Glu59 is the residue to find first on this target. It is an acidic side chain on a helix, and in the starting model Tyr11, Arg15, Met48 and Lys51 of the binder all gather around it. On one side of it lies a basic stretch with Arg47 and Arg52; on the other come greasy Ile62, Ile63 and Leu66, then acidic Asp67, Asp69 and Glu70. The target is the large ribosomal subunit protein uL29 from Chloroflexota, a component of the ribosome. The binder is a minibinder of 90 residues, built mostly from helices.

All structures and binding outcomes here are computed; none has been measured.

Target sequence: MNIEDVRKLNNEELLNEKESILKTIMENRFKHKSMQLSDTSQINKLRKDKARIMTVINERKIIEQLDVDEKENQDGQ

Starting binder, the first template: SPDFDPELWRYIESRYREIMKRAGVEVSPKMLALLKRAMKLLGAEAAMQFKLFQVKLAKKGMKSDKELDKPLDEFMAQVEKEAAAEAAAQ

The predicted pose of the binder on its target:
């Protein structure tokens, strides 16, 4: 899933994708530790997908903070 | 870092330019280099903290290159320190 596809997700969908990717990463770490993982390129793909998901989450938090700060400054006058 | 993603960087850079424009800060080549460096050292989350730090400085009226040089260099010194600590913990 590329960054543009991740951007289209609503907040609920985005949190669901976050939980899903974290679960898959945990499962693959267990498989790797137990010598069962045969395709390590999947680990790299999961890291990229996680980074994209987390970036969109964090960008939305920055925008929300900017909006809150601007409103507070206006109200405080 | 083996996790550096050029497509993600392009998105982060584009959003950074938009955020700085909203904050009234003209983006310099040094600022972009520092943002990219933070991402290379500690990942996209460090780039996000760099953006947030700059927004907070701009809210205090610090917007010019002259005003920003020292605080941004100090932020990056902390990023470098944290990256070194993470490497030592491996």
């Amino acid at each position: 899933m590329n960054i543009e596809d991740v951007r289209k997700l609503n907040n609920e969908e985005l949190l669901n994708e976050k939980e899903s990717i974290l679960k898959t990463i945990m499962e693959n770490r267990f498989k790797h530790k137990s010598m069962q993982l045969s395709d390590t390129s999947q680990i790299n793909k999961l890291r990229k997908d996680k980074a994209r998901i987390m970036t969109v989450i964090n960008e939305r938090k920055i925008i929300e903070q900017l909006d809150v700060d601007e409103k507070e400054n206006q109200d405080g006058q | 870092s083996p996790d550096f993603d050029p497509e993600l960087w392009r998105y982060i850079e584009s959003r950074y330019r938009e955020i700085m424009k909203r904050a009234g800060v003209e983006v310099s080549p040094k600022m972009l280099a520092l943002l990219k460096r933070a991402m290379k050292l500690l990942g996209a989350e460090a780039a996000m903290q760099f953006k947030l730090f700059q927004v907070k400085l701009a809210k205090k009226g610090m917007k010019s290159d002259k005003e920003l040089d020292k605080p941004l260099d100090e932020f990056m010194a902390q990023v470098e320190k944290e990256a070194a600590a993470e490497a030592a913990a491996q």

In the starting model, helix 1 of the binder supplies most of the contacts and helix 3 adds more. Each mutant below is compared with the template, meaning the best design so far.

## Mutant 1: methionine 48 to lysine

Met48, on binder helix 3, packs against the target's Asn58 and Glu59. Is the methionine 48 to lysine variant predicted to be a weaker or stronger partner for the target?

Much weaker, according to the prediction, so the template stays as it is. The model finds no dependable placement for Lys48. A positive charge might seem welcome beside Glu59, but lysine gives up methionine's nonpolar surface, which may be what matters here.

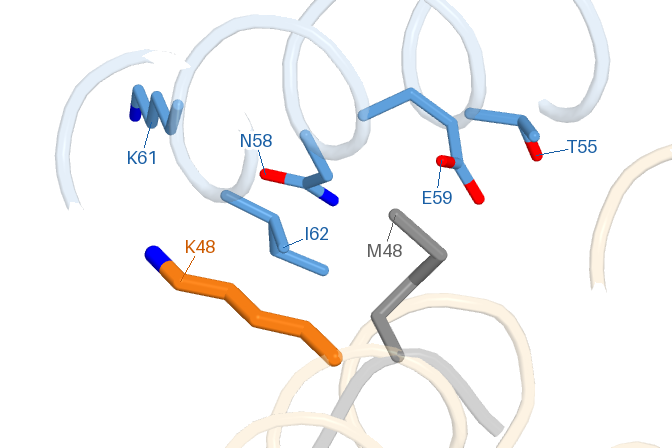
Methionine 48 to lysine, laid onto the earlier design's pose, with the old side chain in gray, the new one in orange and target residues Thr55, Asn58, Glu59, Lys61 and Ile62 in blue. Here and below, any dashes link polar atoms that lie close in one sampled model; only those that persist from model to model count as bonds in the text.

## Mutant 2: glutamate 7 to aspartate

Glu7 sits near the start of binder helix 1 and rests on the target's Ile3. Is the glutamate 7 to aspartate variant worth synthesizing if the goal is a binder predicted to hold more tightly?

Probably not; predicted binding is about the same, and the template is kept. Asp7 only grazes Ile3. The charge is unchanged and the side chain is merely shorter, so the lost contact seems to have mattered little.

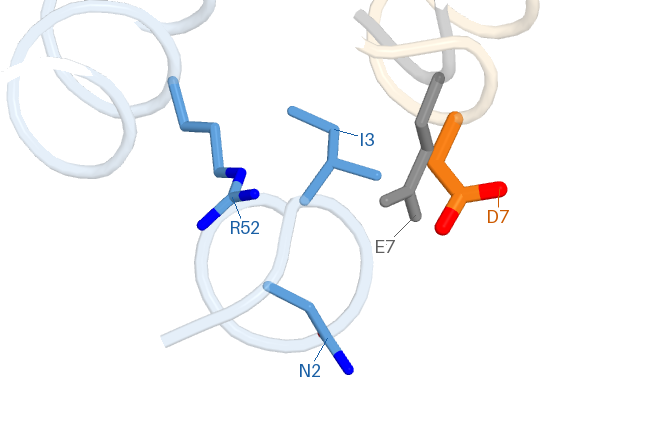
Glutamate 7 to aspartate, with target residues Asn2, Ile3 and Arg52.

## Mutant 3: leucine 52 to tryptophan

Leu52, on binder helix 3, has no lasting contact with the target. Is the leucine 52 to tryptophan variant predicted to be an improvement on the template?

Yes, an improvement, and it becomes the new template. Trp52 now packs against the target's Lys61, Ile62 and Gln65. The likely reason is size: the large aromatic side chain reaches a surface that leucine left uncovered.

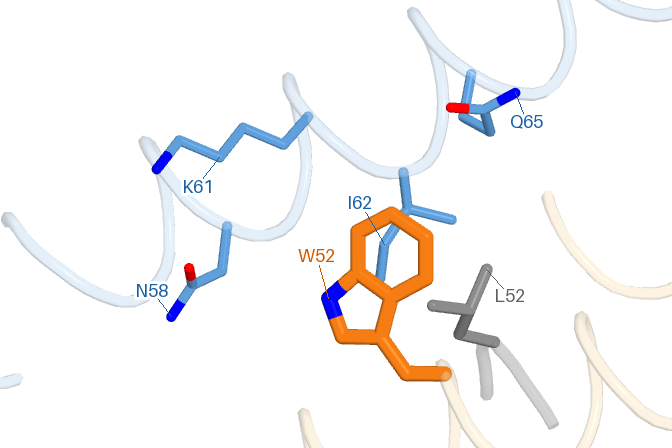
Leucine 52 to tryptophan, with target residues Asn58, Lys61, Ile62 and Gln65.

## Mutant 4: leucine 8 to methionine

Leu8, on binder helix 1, nestles among the target's Ile3, Ala51, Arg52 and Thr55. Choose one label for the predicted effect of leucine 8 to methionine: beneficial, detrimental, or neutral.

Detrimental, and severely so by prediction; the template is unchanged. No trustworthy position emerges for Met8. Both side chains are nonpolar, so polarity cannot explain the fall. Methionine's longer, more flexible shape may fit poorly, but the contacts do not settle it.

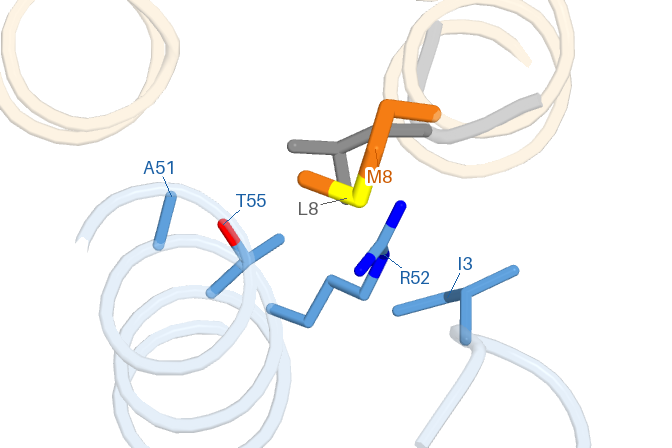
Leucine 8 to methionine, with target residues Ile3, Ala51, Arg52 and Thr55.

## Mutant 5: glutamate 18 to arginine

Glu18 is on binder helix 1, without a lasting target contact. Is changing glutamate 18 to arginine expected to make a weaker or stronger partner?

Far weaker, the model suggests, and the template stands. Arg18 has no reliable modelled placement. The substitution reverses a charge, but since Glu18 was not holding the target, the contacts do not explain the size of the drop.

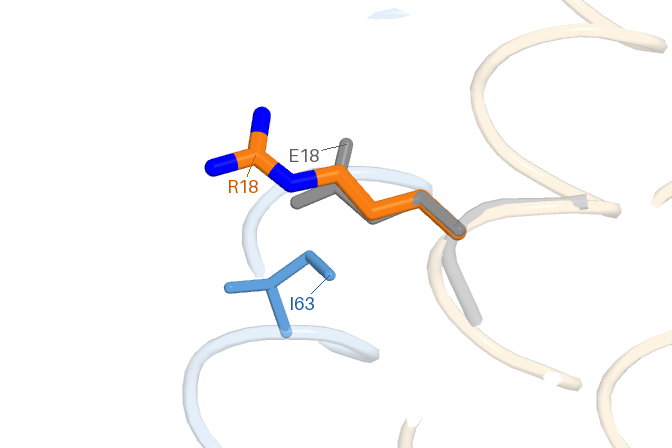
Glutamate 18 to arginine, laid onto the earlier design's pose, with target residue Ile63.

## Mutant 6: lysine 40 to glutamate with alanine 77 to lysine

Two substitutions arrive together: lysine 40 to glutamate on binder helix 2, and alanine 77 to lysine on helix 4. Neither old residue has a steady contact with the target. Is this double variant worth making if the aim is stronger predicted binding?

Yes, likely worth it: predicted binding improves, and both substitutions are carried forward. Yet neither Glu40 nor Lys77 touches the target steadily either. The interface offers no explanation, and the pair cannot be split into separate credits.

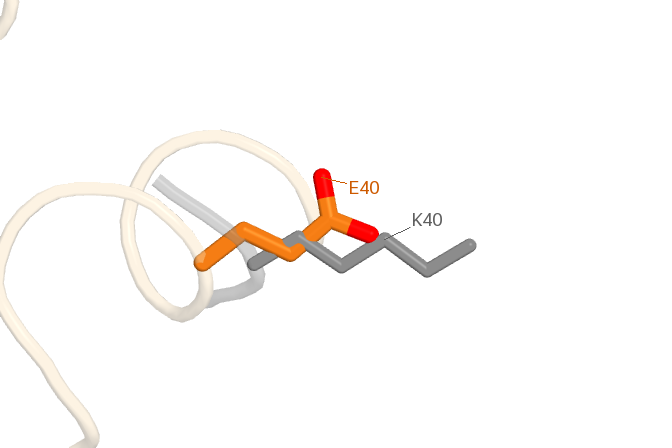
Lysine 40 to glutamate, with no target residue close enough to be drawn.

## Mutant 7: tryptophan 52 to leucine

Trp52 of the template packs against the target's Lys61, Ile62 and Gln65. This mutant restores leucine there, keeping the other carried changes. Is it predicted to be an improvement on the template?

No, a step backward, so tryptophan stays. Leu52 keeps only Ile62. This agrees with the earlier exchange at the same position: the smaller side chain probably covers too little of the target.

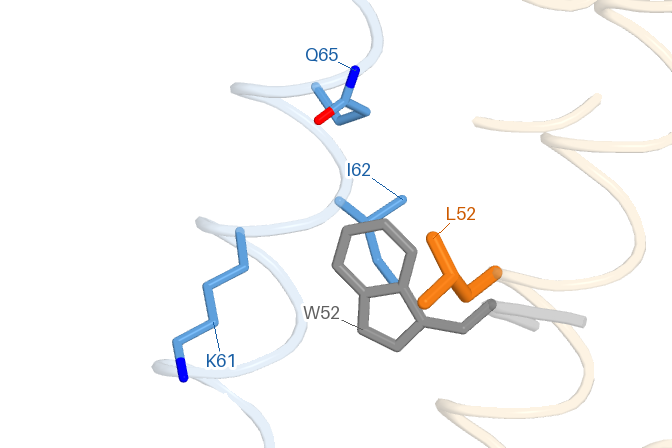
Tryptophan 52 to leucine, with target residues Lys61, Ile62 and Gln65.

## Mutant 8: isoleucine 19 to lysine

Ile19, on binder helix 1, lies against the target's Ile62 and Leu66. Label the predicted effect of isoleucine 19 to lysine as beneficial, detrimental, or neutral.

Detrimental, with a large predicted loss; the template is retained. Lys19 cannot be placed with confidence. A charged side chain is probably a poor replacement for a greasy one facing isoleucine and leucine.

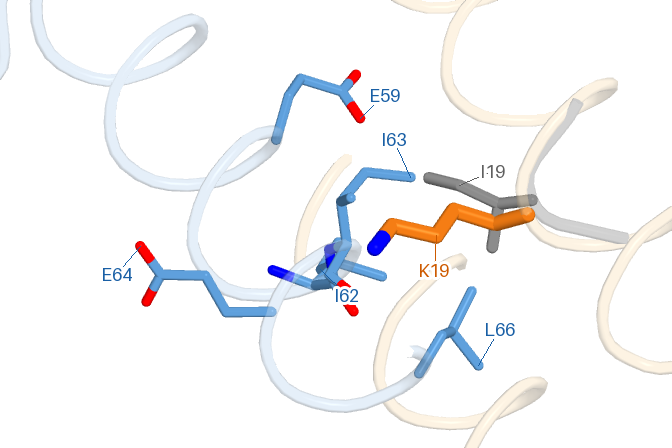
Isoleucine 19 to lysine, laid onto the earlier design's pose, with target residues Glu59, Ile62, Ile63, Glu64 and Leu66.

## Mutant 9: arginine 22 to histidine

Arg22, on binder helix 1, packs on the target's Leu66 and forms salt bridges with Asp67 and Glu70. Is the arginine 22 to histidine variant predicted to be a weaker or stronger partner?

Much weaker, it appears, and the template holds. His22 still packs on Leu66, but both salt bridges are gone. Losing arginine's firm positive charge beside two acids is the likely cost.

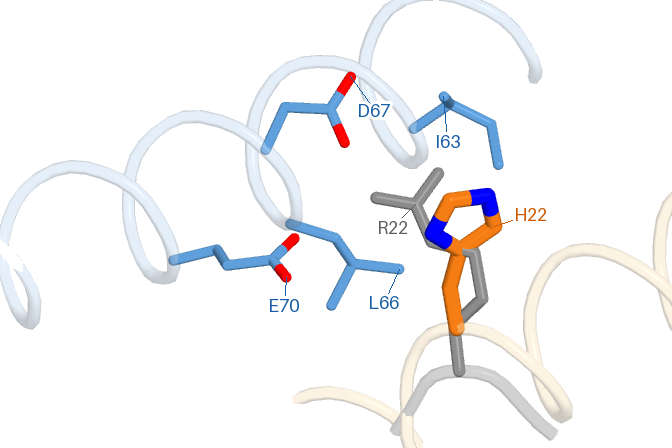
Arginine 22 to histidine, with target residues Ile63, Leu66, Asp67 and Glu70.

## Mutant 10: arginine 22 to tryptophan

The same Arg22, with its hold on Leu66, Asp67 and Glu70, is now replaced by tryptophan. Is this variant worth synthesizing in the hope of better predicted binding?

No, it probably binds far worse, and arginine remains in the template. Trp22 touches Leu66 but neither acid. Elsewhere, binder Glu7 gains a salt bridge with Arg52 and Arg15 gains one with Glu59, while Leu8 leaves Ile3, Tyr11 leaves Glu59 and Trp52 leaves Lys61. Aromatic bulk does not seem to replace the missing charge.

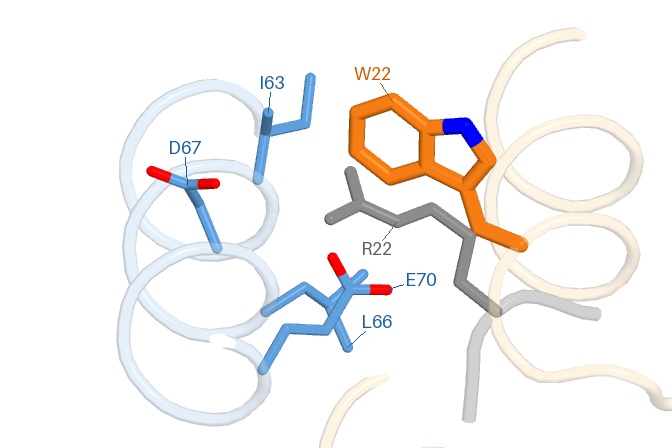
Arginine 22 to tryptophan, with target residues Ile63, Leu66, Asp67 and Glu70.

## Mutant 11: tyrosine 11 to arginine with alanine 44 to valine

Tyr11, on binder helix 1, packs among the target's Ile3, Arg7, Thr55, Val56 and Glu59. Ala44, on helix 3, only brushes Thr55. Is the variant carrying both tyrosine 11 to arginine and alanine 44 to valine predicted to improve on the template?

No, a large step backward, and neither substitution is kept. Neither new residue has a dependable pose. Arginine would bring a positive charge close to Arg7, a plausible problem, but the blame cannot be divided between the two changes.

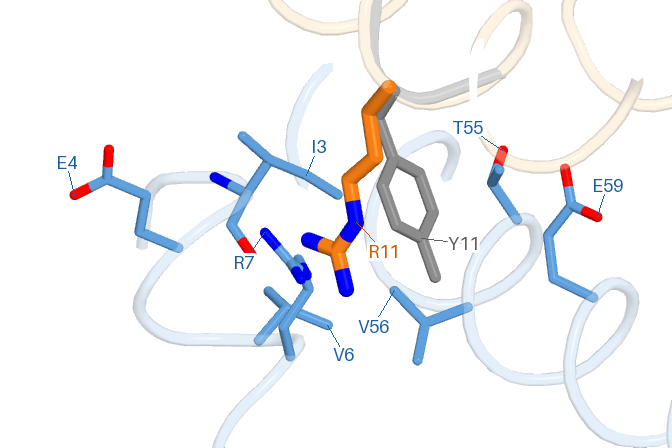
Tyrosine 11 to arginine, laid onto the earlier design's pose, with target residues Ile3, Glu4, Val6, Arg7, Thr55, Val56 and Glu59.

## Mutant 12: isoleucine 12 to valine

Ile12, on binder helix 1, packs against the target's Thr55. Which label suits the predicted effect of isoleucine 12 to valine: beneficial, detrimental, or neutral?

Detrimental, and strongly so in the prediction; isoleucine stays. Val12 hardly reaches Thr55, and binder Lys51 loses its packing on Ile62. Valine is slightly smaller, which may explain the thinner contact, though the fall looks large for so modest a trim.

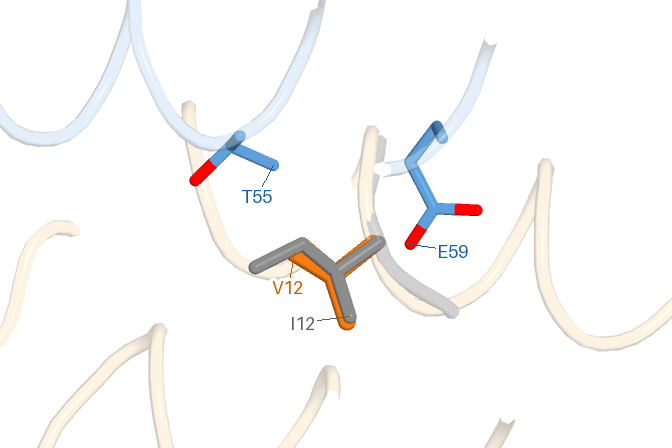
Isoleucine 12 to valine, with target residues Thr55 and Glu59.

## Mutant 13: isoleucine 12 to arginine with methionine 48 to glutamine

Ile12 again packs on the target's Thr55, and Met48 on Asn58 and Glu59. Is the variant with isoleucine 12 to arginine and methionine 48 to glutamine predicted to be a weaker or stronger partner?

Far weaker, by prediction, so the template keeps both old residues. Arg12 packs on Thr55 and adds a hydrogen bond to it; Gln48 keeps Asn58 but loses Glu59. Both substitutions swap nonpolar side chains for polar ones, which may be the trouble, but their shares cannot be separated.

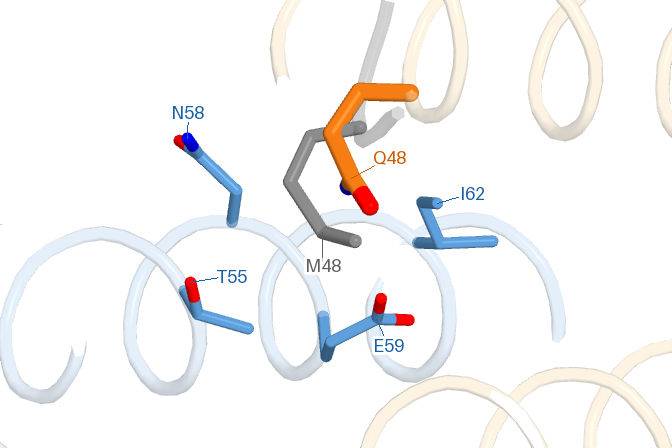
Methionine 48 to glutamine, with target residues Thr55, Asn58, Glu59 and Ile62.

## Mutant 14: lysine 51 to isoleucine

Lys51, on binder helix 3, packs on the target's Glu59 and Ile62 and makes a salt bridge with Glu59. Is the lysine 51 to isoleucine variant worth synthesizing if a gain in predicted binding is the aim?

Yes, likely worth it; it is predicted to be better and becomes the new template. Ile51 keeps Ile62 and gives up the salt bridge. Binder Tyr11 gains hydrogen bonds to Arg7 and Glu59 but leaves Val56, Leu8 leaves Ile3, and Arg15 comes near the like charge of Arg7. An uncharged side chain probably suits Ile62 better.

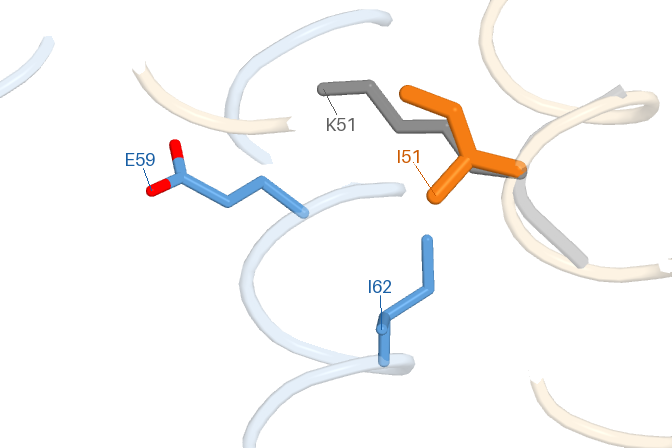
Lysine 51 to isoleucine, with target residues Glu59 and Ile62.

## Mutant 15: arginine 15 to tyrosine

Arg15, on binder helix 1, packs on the target's Glu59 and forms a salt bridge with it, despite the like charge of nearby Arg7. Is the arginine 15 to tyrosine variant predicted to be an improvement?

No, a long step backward, and arginine is kept. Tyr15 packs on Glu59, Ile62 and Ile63, and its side chain hydrogen-bonds to the backbone of Glu59. Leu8 loses Arg52 and Trp52 loses Lys61. The new contacts apparently do not repay the lost charge pairing with Glu59.

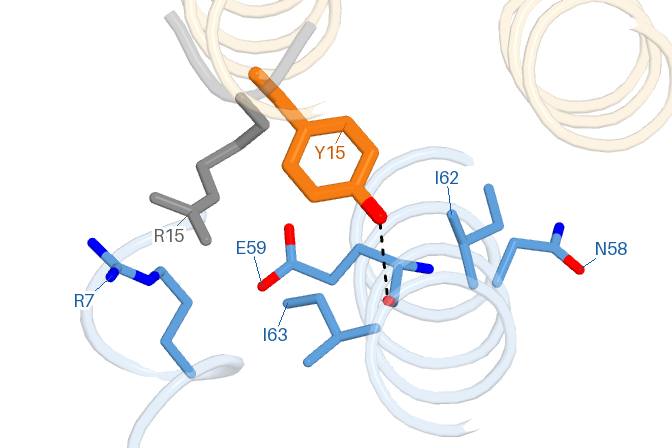
Arginine 15 to tyrosine, with target residues Arg7, Asn58, Glu59, Ile62 and Ile63.

## Mutant 16: isoleucine 51 to threonine

Ile51 of the template packs on the target's Ile62. Choose a label for the predicted effect of isoleucine 51 to threonine: beneficial, detrimental, or neutral.

Neutral, by prediction, so the template keeps isoleucine. Thr51 still packs on Ile62. Both side chains are compact and uncharged, which may be enough at this position.

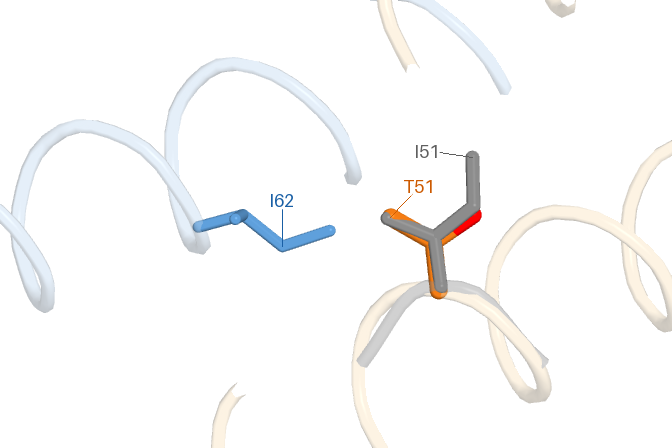
Isoleucine 51 to threonine, with target residue Ile62.

## Mutant 17: arginine 22 to methionine

Arg22 returns, still packed on the target's Leu66 and paired with Asp67 and Glu70. Is methionine here expected to make a weaker or stronger partner?

Weaker, it appears, and arginine stays. Met22 packs on Ile63 and Leu66 but loses both salt bridges, while Ile19 lets go of Leu66. As with histidine and tryptophan, the absent charge pairing is the likeliest reason.

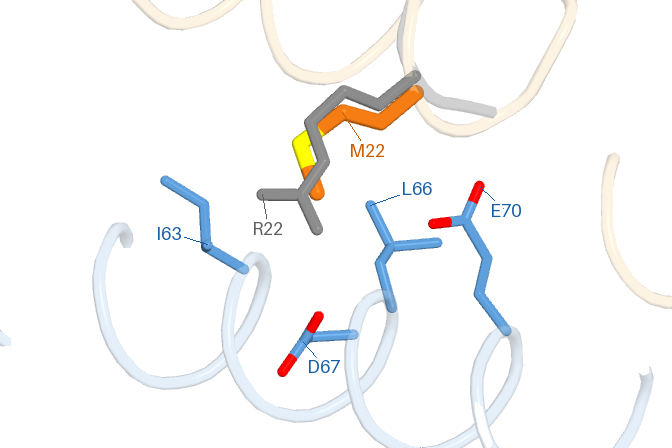
Arginine 22 to methionine, with target residues Ile63, Leu66, Asp67 and Glu70.

## Mutant 18: aspartate 5 to tryptophan

Asp5, in the loop before binder helix 1, forms a salt bridge with the target's Arg52. Is the aspartate 5 to tryptophan variant worth making to raise the predicted affinity?

Probably not; predicted binding looks about the same, and the template is kept. Trp5 finds no lasting contact. Glu7, however, gains a salt bridge with Arg52, packs on Ile3 and hydrogen-bonds to its backbone. One acid may be standing in for the other.

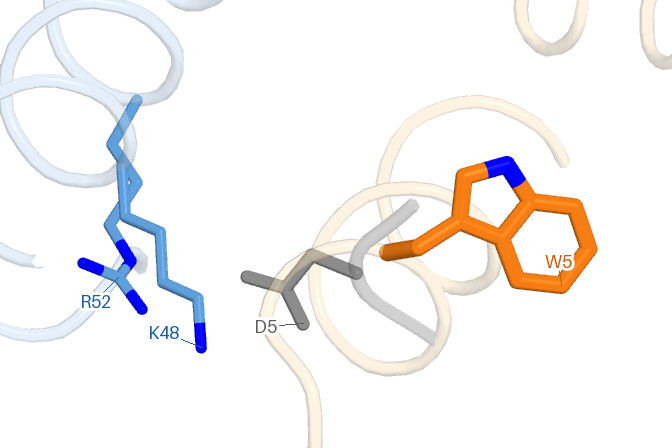
Aspartate 5 to tryptophan, with target residues Lys48 and Arg52.

## Mutant 19: glutamate 45 to glutamine

Glu45, on binder helix 3, packs against the target's Met54. Is the glutamate 45 to glutamine variant predicted to improve on the template?

No, roughly equal, so glutamate remains. Gln45 trades Met54 for a hydrogen bond to Asn58. The negative charge seems to matter little here.

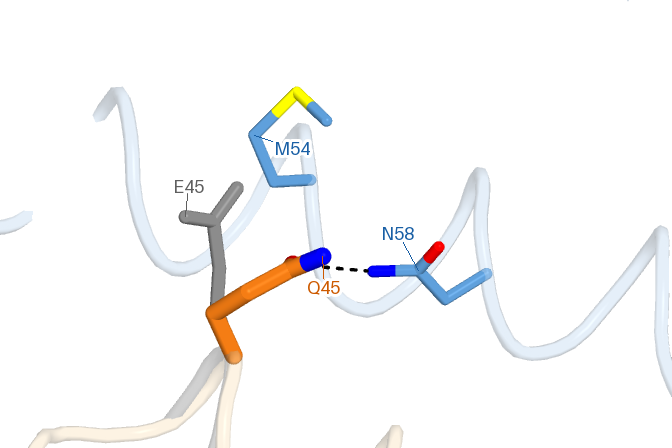
Glutamate 45 to glutamine, with target residues Met54 and Asn58.

## What this target wants from a binder

The best design is the template left by mutant 14. It carries tryptophan 52, glutamate 40, lysine 77 and isoleucine 51, and is predicted to bind far better than the starting binder.

Final binder: SPDFDPELWRYIESRYREIMKRAGVEVSPKMLALLKRAMELLGAEAAMQFIWFQVKLAKKGMKSDKELDKPLDEFMKQVEKEAAAEAAAQ

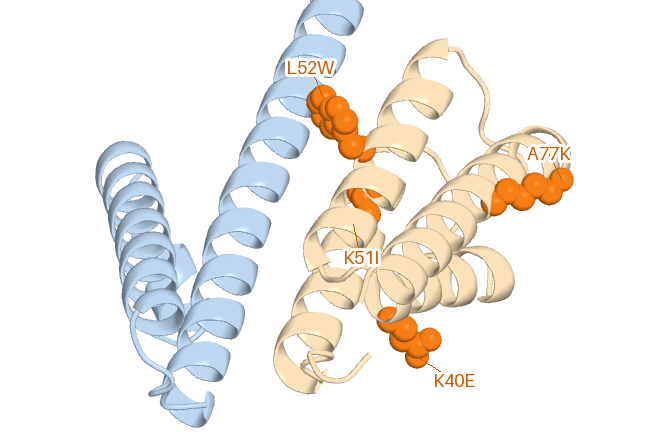
The whole final complex, with the target in pale blue, the binder in pale orange and the side chains that differ from the start as orange spheres.

The predictions favor a greasy stripe along binder helix 1. Leu8 and Ile12 sit at Thr55, and even close nonpolar relatives do badly in their places; Ile19 faces Ile62 and Leu66, where lysine fails. Tyr11 reaches Arg7 and Glu59, though its only test came with a second change.

Charge matters where it has a partner. Arg22 answers Asp67 and Glu70, and none of three uncharged or weakly charged replacements matches it. Arg15 answers Glu59, and tyrosine does not make up for it. Near Arg52 an acid looks useful, but Asp5 itself seems replaceable when Glu7 can take over.

On helix 3, position 52 favors a broad aromatic side chain over leucine, and position 51 a compact, uncharged one over lysine. Met48 is best left nonpolar: lysine alone does badly there, while glutamine was tried only alongside another change. Positions 7 and 45 tolerate the mild swaps tried.

Above all, the predictions advise against placing charge on the greasy stripe or removing it from Arg15 and Arg22. Two cautions remain: Glu18 resists reversal, and the paired change at 40 and 77 helps, for reasons the contacts do not show.